# Mutations in a nanobody designed against a bacterial DUF2917 domain-containing protein

The target is a bacterial DUF2917 domain-containing protein.

Target sequence: MDLRLLAEGPSFRLVAASVHGILWLQTHFESEHWELLAEGHVIVSRSDAETLMFDASEAGLNVSPLPSLSPTQHA

Starting nanobody, numbered sequentially: DVQLVESGGGVVQPGGSLRLSCVASGYTVSEYVTGWYRQAPGKEREKVAHILSSGRTYYADSAKGRFTISRDESKNTVYLQMNSLRPEDTAAYYCRAFDIDDFSTYWGQGTLVTVSS

This is the structural model for those sequences.
Amino acid sequence: MDLRLLAEGPSFRLVAASVHGILWLQTHFESEHWELLAEGHVIVSRSDAETLMFDASEAGLNVSPLPSLSPTQHA
Amino acid sequence: DVQLVESGGGVVQPGGSLRLSCVASGYTVSEYVTGWYRQAPGKEREKVAHILSSGRTYYADSAKGRFTISRDESKNTVYLQMNSLRPEDTAAYYCRAFDIDDFSTYWGQGTLVTVSS
Repeated sequence: MDLRLLAEGPSFRLVAASVHGILWLQTHFESEHWELLAEGHVIVSRSDAETLMFDASEAGLNVSPLPSLSPTQHA
Repeated sequence: DVQLVESGGGVVQPGGSLRLSCVASGYTVSEYVTGWYRQAPGKEREKVAHILSSGRTYYADSAKGRFTISRDESKNTVYLQMNSLRPEDTAAYYCRAFDIDDFSTYWGQGTLVTVSS
């Protein structure tokens, strides 16, 4: 598992779960954010999450689907 | 059944234009991220453009100013308008759909674009 995306209200918390995940994210964030990335403290909008996960999954990173808090949850 | 069917590829002269279509079935195009990718012989596949579920668009540097991604929800179709085509745009073009909610990914079969003088 390289990346996880955790829903937190209207936003998402981006969590890198491997060194590969960290290094890939560093190509998408400025260096002042790299400590927050490593600690799993980066919050992103839905649009940013869509872009990041769209690109990460195509690049071959192992990404985790969420148990979503969205209104369309499977019941 | 999610399906993506590309069309609109062909042979065109440098400076010409083509519009690629990606017709989706099994889902609504505004619910997914859709992107266009291309792969030239002997090269790695690269993203050309994508359109988010919100309708916001993004372009690769090689495509900016020449290509436009758009969608028509009434036809459940995503387009790539390619203008000012160059020989280096020659590639197989693929559309890809992605759902952020479950990370499902779907690819079309590809459509071939040849830019040749």

All structures and binding outcomes here are computational predictions, and none has been measured.

## p.Val33Ile and p.Phe98Arg

With p.Val33Ile and p.Phe98Arg, computed binding falls far below that of the starting design, which remains the template. In the template, Val33 of CDR1 rests against target Glu50 and Phe54, and Phe98 of CDR3 against target Met53 and Phe54. The mutant has no reliably predicted binding mode. Crowding at 33 or a charge on this hydrophobic patch could be responsible, but the two cannot be separated.

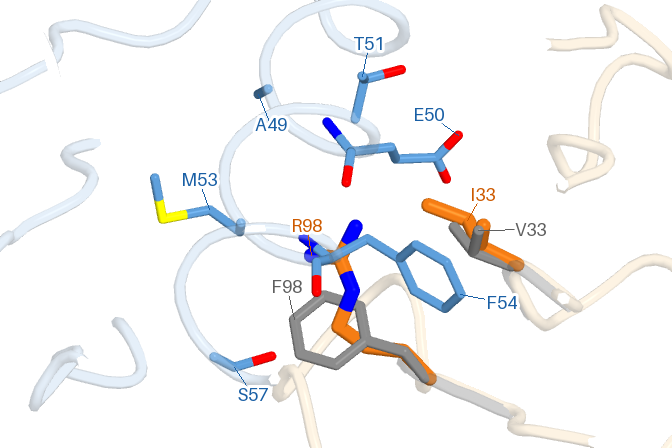
Mutations p.Val33Ile and p.Phe98Arg overlaid on the template's pose near target Glu50, Met53 and Phe54, with old side chains gray, new ones orange and target residues blue. These views use one predicted model apiece and draw its polar contacts as dashes; a bond that most other predictions lack is treated as absent in the text.

## p.Arg96Tyr

The CDR3 mutant p.Arg96Tyr ranks lower and is set aside. Arg96 lies against target Phe54 and Glu58 and hydrogen-bonds to Ser57 and the Phe54 backbone. A rigid tyrosine probably cannot reproduce this arrangement, although the mutant's placement is too uncertain to tell.

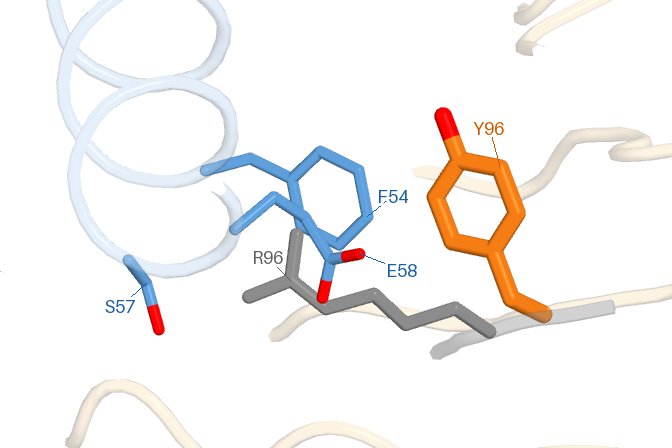
Mutation p.Arg96Tyr beside target Phe54, Ser57 and Glu58.

## p.Asp101Phe

Computed binding goes down with p.Asp101Phe, and the template stands. Asp101 in CDR3 forms a salt bridge with target Arg46. Phenylalanine cannot do so, but without a dependable model of the complex, it is unclear whether this causes the decline.

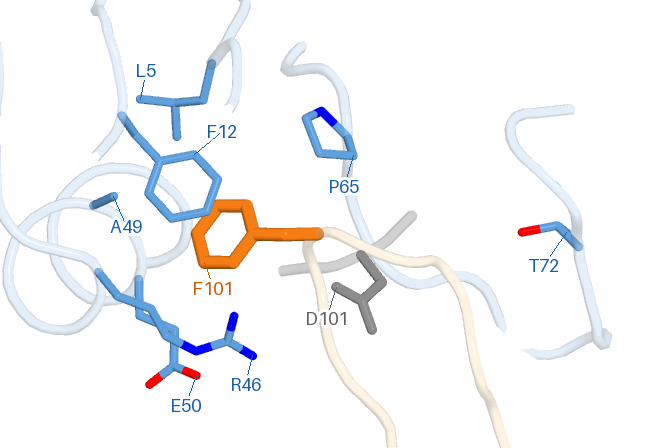
Mutation p.Asp101Phe near target Phe12, Arg46 and Pro65.

## p.Asp101Leu

Mutant p.Asp101Leu ranks about level with the template and is not adopted. Leucine gives up the salt bridge to target Arg46 and instead touches His74, near the target's C-terminus. The charge pair therefore appears replaceable.

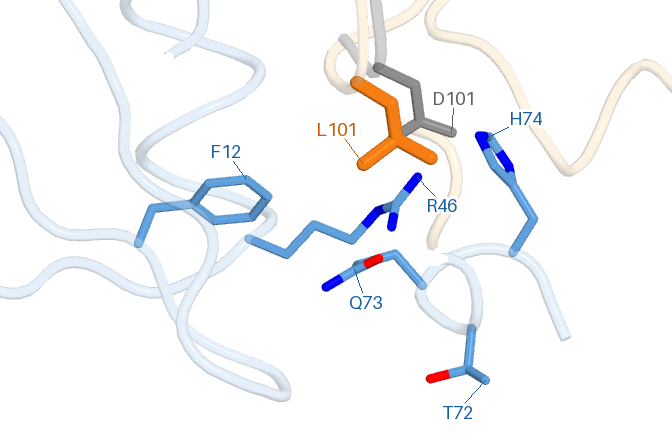
Mutation p.Asp101Leu near target Arg46, Thr72 and His74.

## p.Asp101Ser

Introducing p.Asp101Ser lowers computed binding, so Asp101 stays. The salt bridge to target Arg46 is again removed, and no trustworthy pose emerges. Since leucine is tolerated, lost charge alone is an insufficient explanation; serine may be too small to make a compensating contact.

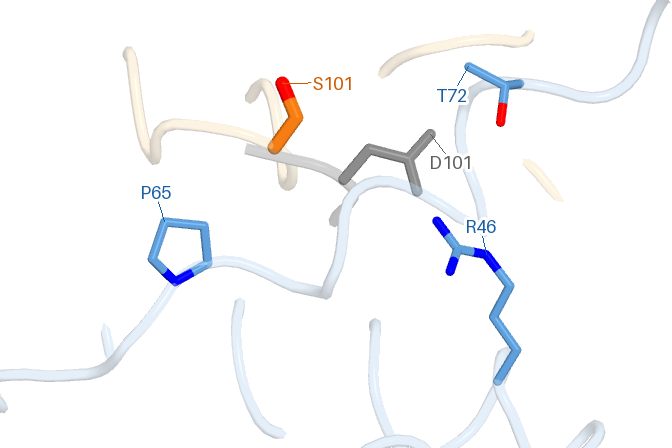
Mutation p.Asp101Ser near target Arg46, Pro65 and Thr72.

## p.Val33Met

The p.Val33Met mutant ranks far lower and is discarded. Valine sits against Glu50 and Phe54 on the target helix, whereas the methionine variant cannot be placed with confidence. Both side chains are hydrophobic, suggesting that this site has little room for a longer one.

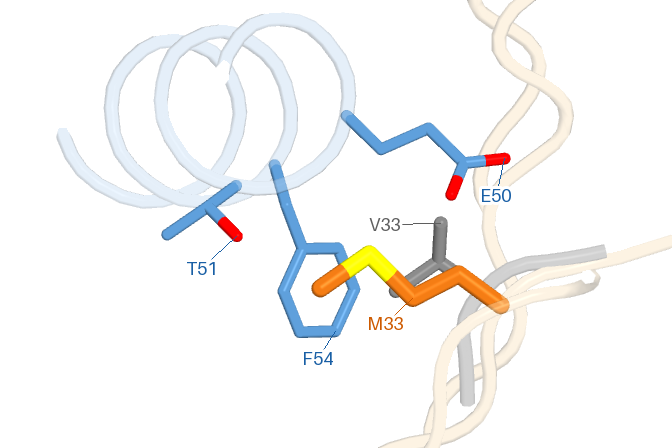
Mutation p.Val33Met facing target Glu50, Thr51 and Phe54.

## p.Arg96His

With p.Arg96His, computed binding is essentially unchanged, and the template is retained. Histidine keeps none of arginine's contacts with target Phe54, Ser57 and Glu58, and the nanobody shifts. Its framework Tyr37 leaves Phe54 and Glu58, and its Arg45 loses a salt bridge to Glu58. In exchange, nanobody Glu31 makes a backbone hydrogen bond with target Arg46, while nanobody Leu52 and Tyr58 meet Phe54. Arg96 thus seems to support the original orientation, although another can rank similarly.

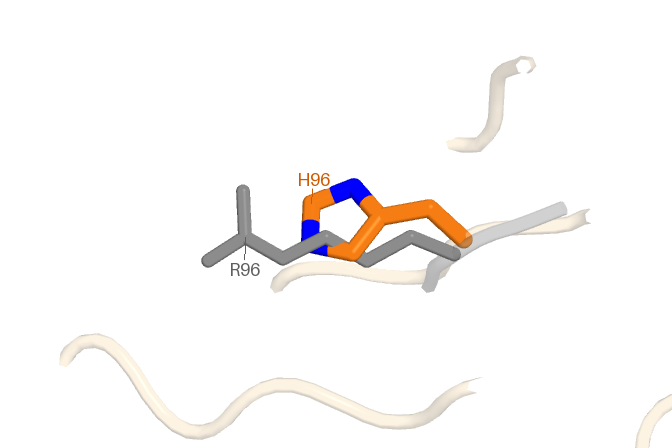
Mutation p.Arg96His with the old binder overlaid on the new pose, where no target residue is near enough to be drawn.

## p.Phe98Leu

Computed binding goes up with p.Phe98Leu, which becomes the template. Leucine contacts target Met53 and Phe54, just as phenylalanine does. Elsewhere, nanobody Ile100 and Phe103 lose touch with target Leu5, and Asp101 loses its salt bridge to target Arg46. These losses do not explain the gain, but the smaller hydrophobic side chain may fit the helix surface more comfortably.

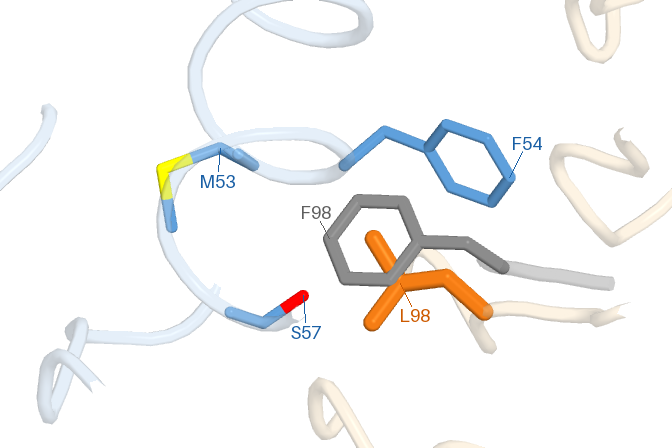
Mutation p.Phe98Leu against target Met53, Phe54 and Ser57.

## p.Val33Tyr and p.Leu98Ile

Combining p.Val33Tyr with p.Leu98Ile sends computed binding sharply down, and neither is kept. The template's Val33 and Leu98 both touch target Phe54, as well as Glu50 and Met53, respectively. The mutant yields no convincing complex. A bulky tyrosine fits the idea of limited space at 33, though isoleucine's different branching may also contribute.

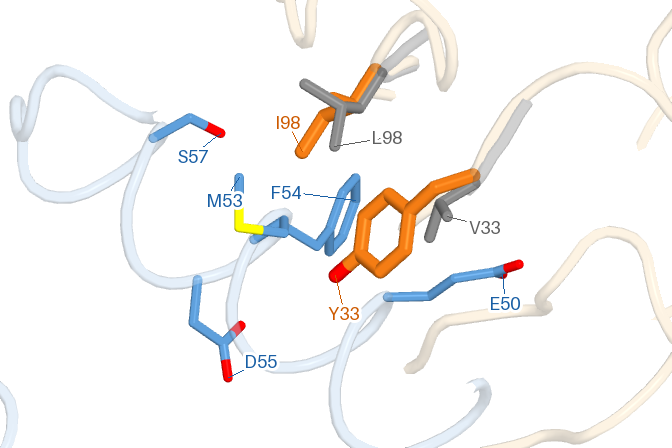
Mutations p.Val33Tyr and p.Leu98Ile overlaid on the template's pose near target Glu50, Met53 and Phe54.

## p.His50Val and p.Leu98Tyr

The mutant carrying p.His50Val and p.Leu98Tyr ranks lower, leaving the template in place. His50 in CDR2 hydrogen-bonds to target Thr51 and lies against Thr51 and Phe54. Valine cannot supply that bond, and tyrosine returns a large ring to the nanobody's contact with target Met53 and Phe54. The pose is unresolved, and either mutation could be the cause.

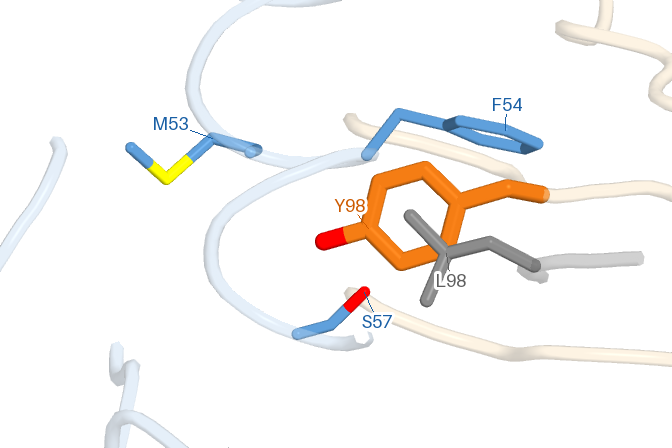
Mutation p.Leu98Tyr beside target Met53, Phe54 and Ser57.

## p.Asp101Tyr

Mutant p.Asp101Tyr ranks higher and is carried forward. In the current template, Asp101 only grazes target Pro65 and Leu66. Tyrosine hydrogen-bonds to target Arg46 and lies along the loop residues Leu66, Pro67 and Ser68. A ring tipped with a hydroxyl plausibly serves both the polar and nonpolar parts of this site. That could explain the contrast with phenylalanine, although that mutation was made in an earlier template.

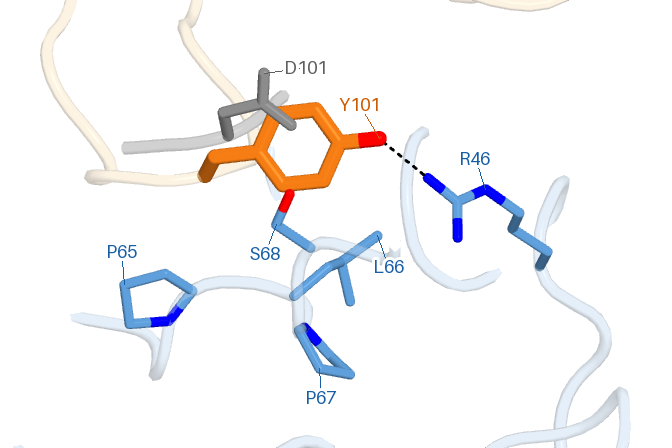
Mutation p.Asp101Tyr among target Arg46, Leu66, Pro67 and Ser68.

## p.Leu52Phe and p.Ala97Glu

Together, p.Leu52Phe and p.Ala97Glu greatly reduce computed binding, and both are dropped. Leu52 in CDR2 contacts target Ser47 and Glu50, while Ala97 in CDR3 only brushes target Phe54. No credible pose is found for the mutant. Extra bulk at 52 or a new negative charge near an acidic helix might each be unfavorable.

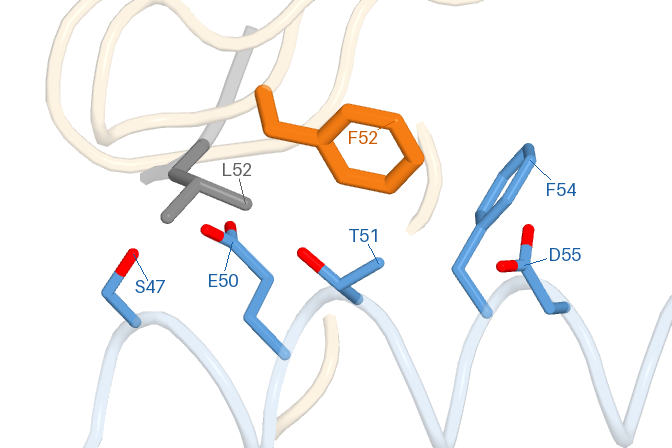
Mutation p.Leu52Phe near target Ser47, Glu50 and Thr51.

## p.Arg96Tyr in the updated template

Applied to the template containing Leu98 and Tyr101, p.Arg96Tyr ranks far lower, so arginine remains. Arg96 still touches target Phe54 and Glu58 and hydrogen-bonds to Ser57 and the Phe54 backbone. The mutant's position is once more uncertain, suggesting that tyrosine neither sustains this orientation nor finds an alternative as histidine does.

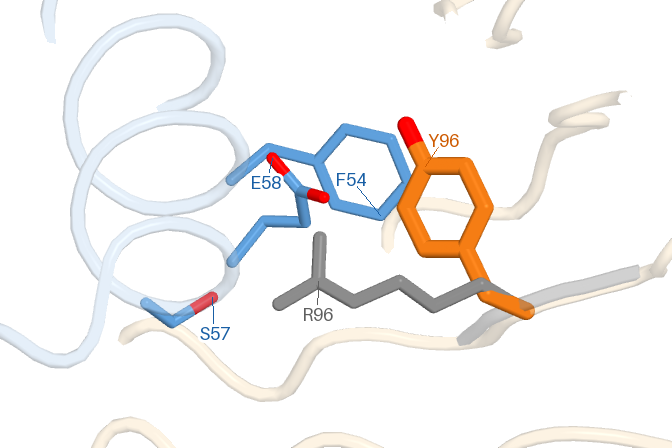
Mutation p.Arg96Tyr overlaid on the template's pose beside target Phe54, Ser57 and Glu58.

## p.Ile100Pro

With p.Ile100Pro, computed binding rises, giving a new template. Ile100 in CDR3 contacts target Glu50, Met53 and Leu66, and its backbone hydrogen-bonds to that of Leu66. Proline loses the Glu50 contact but preserves the rest. As it adds no new partner, the benefit may come from stiffening CDR3 in a shape suited to the target loop.

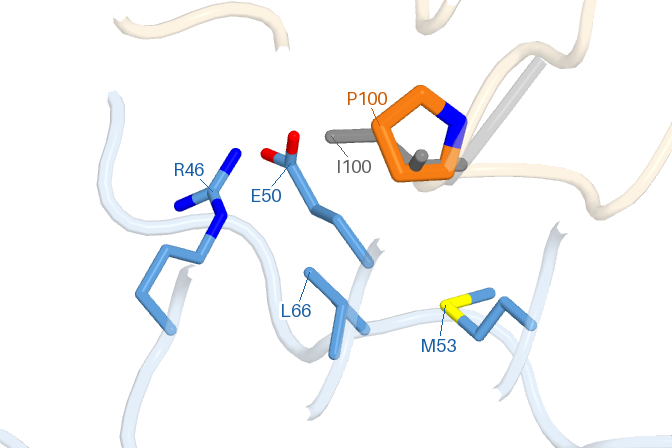
Mutation p.Ile100Pro near target Glu50, Met53 and Leu66.

## p.Ser53Thr and p.Phe103Met

The pair p.Ser53Thr and p.Phe103Met ranks higher, and both enter the template. In CDR2, Thr53 retains serine's backbone and side-chain hydrogen bonds to target Glu50 and adds packing against it, presumably through its methyl group. In CDR3, Phe103 touches target Met53, Ser57, Asn62 and Val63, whereas Met103 touches Met53, Val63 and Pro65. Flexible methionine may suit this hydrophobic junction of helix and loop, but neither mutation can be credited alone.

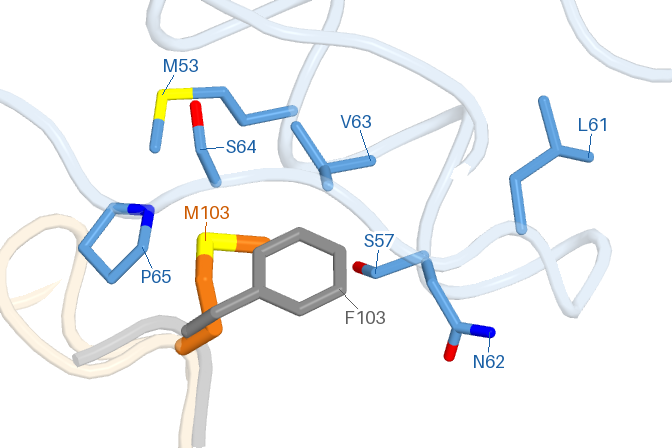
Mutation p.Phe103Met near target Met53, Val63 and Pro65.

## p.Leu98Ile and p.Met103Ile

Computed binding drops steeply with p.Leu98Ile and p.Met103Ile, and the template is unchanged. Ile98 keeps target Phe54 but loses Met53, while Ile103 keeps target Pro65 but loses Met53 and Val63. Isoleucine branches close to the backbone and may lack the reach needed here. Withdrawal from Met53 is a likely explanation, though each mutation's share is unknown.

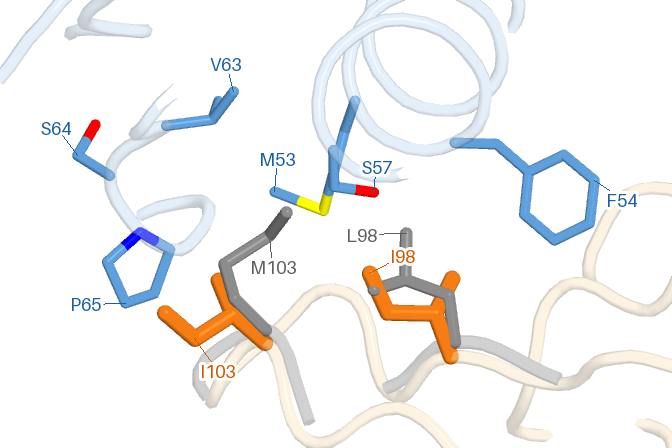
Mutations p.Leu98Ile and p.Met103Ile near target Met53, Phe54, Val63 and Pro65.

## The final design and the target's preferences

The best design carries p.Ser53Thr, p.Phe98Leu, p.Ile100Pro, p.Asp101Tyr and p.Phe103Met. It ranks far higher than the starting nanobody, and its interface is predicted with confidence.

Final sequence: DVQLVESGGGVVQPGGSLRLSCVASGYTVSEYVTGWYRQAPGKEREKVAHILTSGRTYYADSAKGRFTISRDESKNTVYLQMNSLRPEDTAAYYCRALDPYDMSTYWGQGTLVTVSS

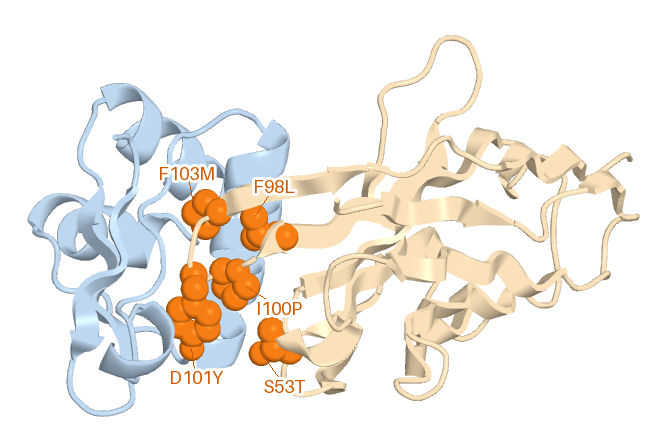
The final complex, with the target pale blue, the nanobody pale orange and side chains that differ from the start shown as orange spheres.

The predictions favor close hydrophobic coverage of target Met53 and Phe54, with compact valine at nanobody position 33, leucine at 98 and, in the company of Thr53, methionine at 103. Along the target's Val63 to Pro67 loop, they favor proline at 100, which preserves the backbone hydrogen bond to Leu66, and tyrosine at 101, which combines packing with a hydrogen bond to Arg46.

Polar contacts surround this core in the model. Nanobody His50, Thr53 and Arg96 hydrogen-bond to target Thr51, Glu50 and Ser57, respectively, while Leu52 covers target Ser47 and Glu50. The framework's basic Arg45 and Lys47 pair with target Glu58 and Asp55, and its aromatic Tyr37 and Trp107 rest against Glu58. These framework residues are never varied, so their importance is inferred from contacts alone.

The predictions disfavor methionine at 33, and probably larger residues there generally, as well as tyrosine at 96 and, in the starting template, phenylalanine or serine at 101. Evidence against isoleucine at 98 or 103, arginine or tyrosine at 98, valine at 50, phenylalanine at 52 and glutamate at 97 comes only from double mutants and is less certain.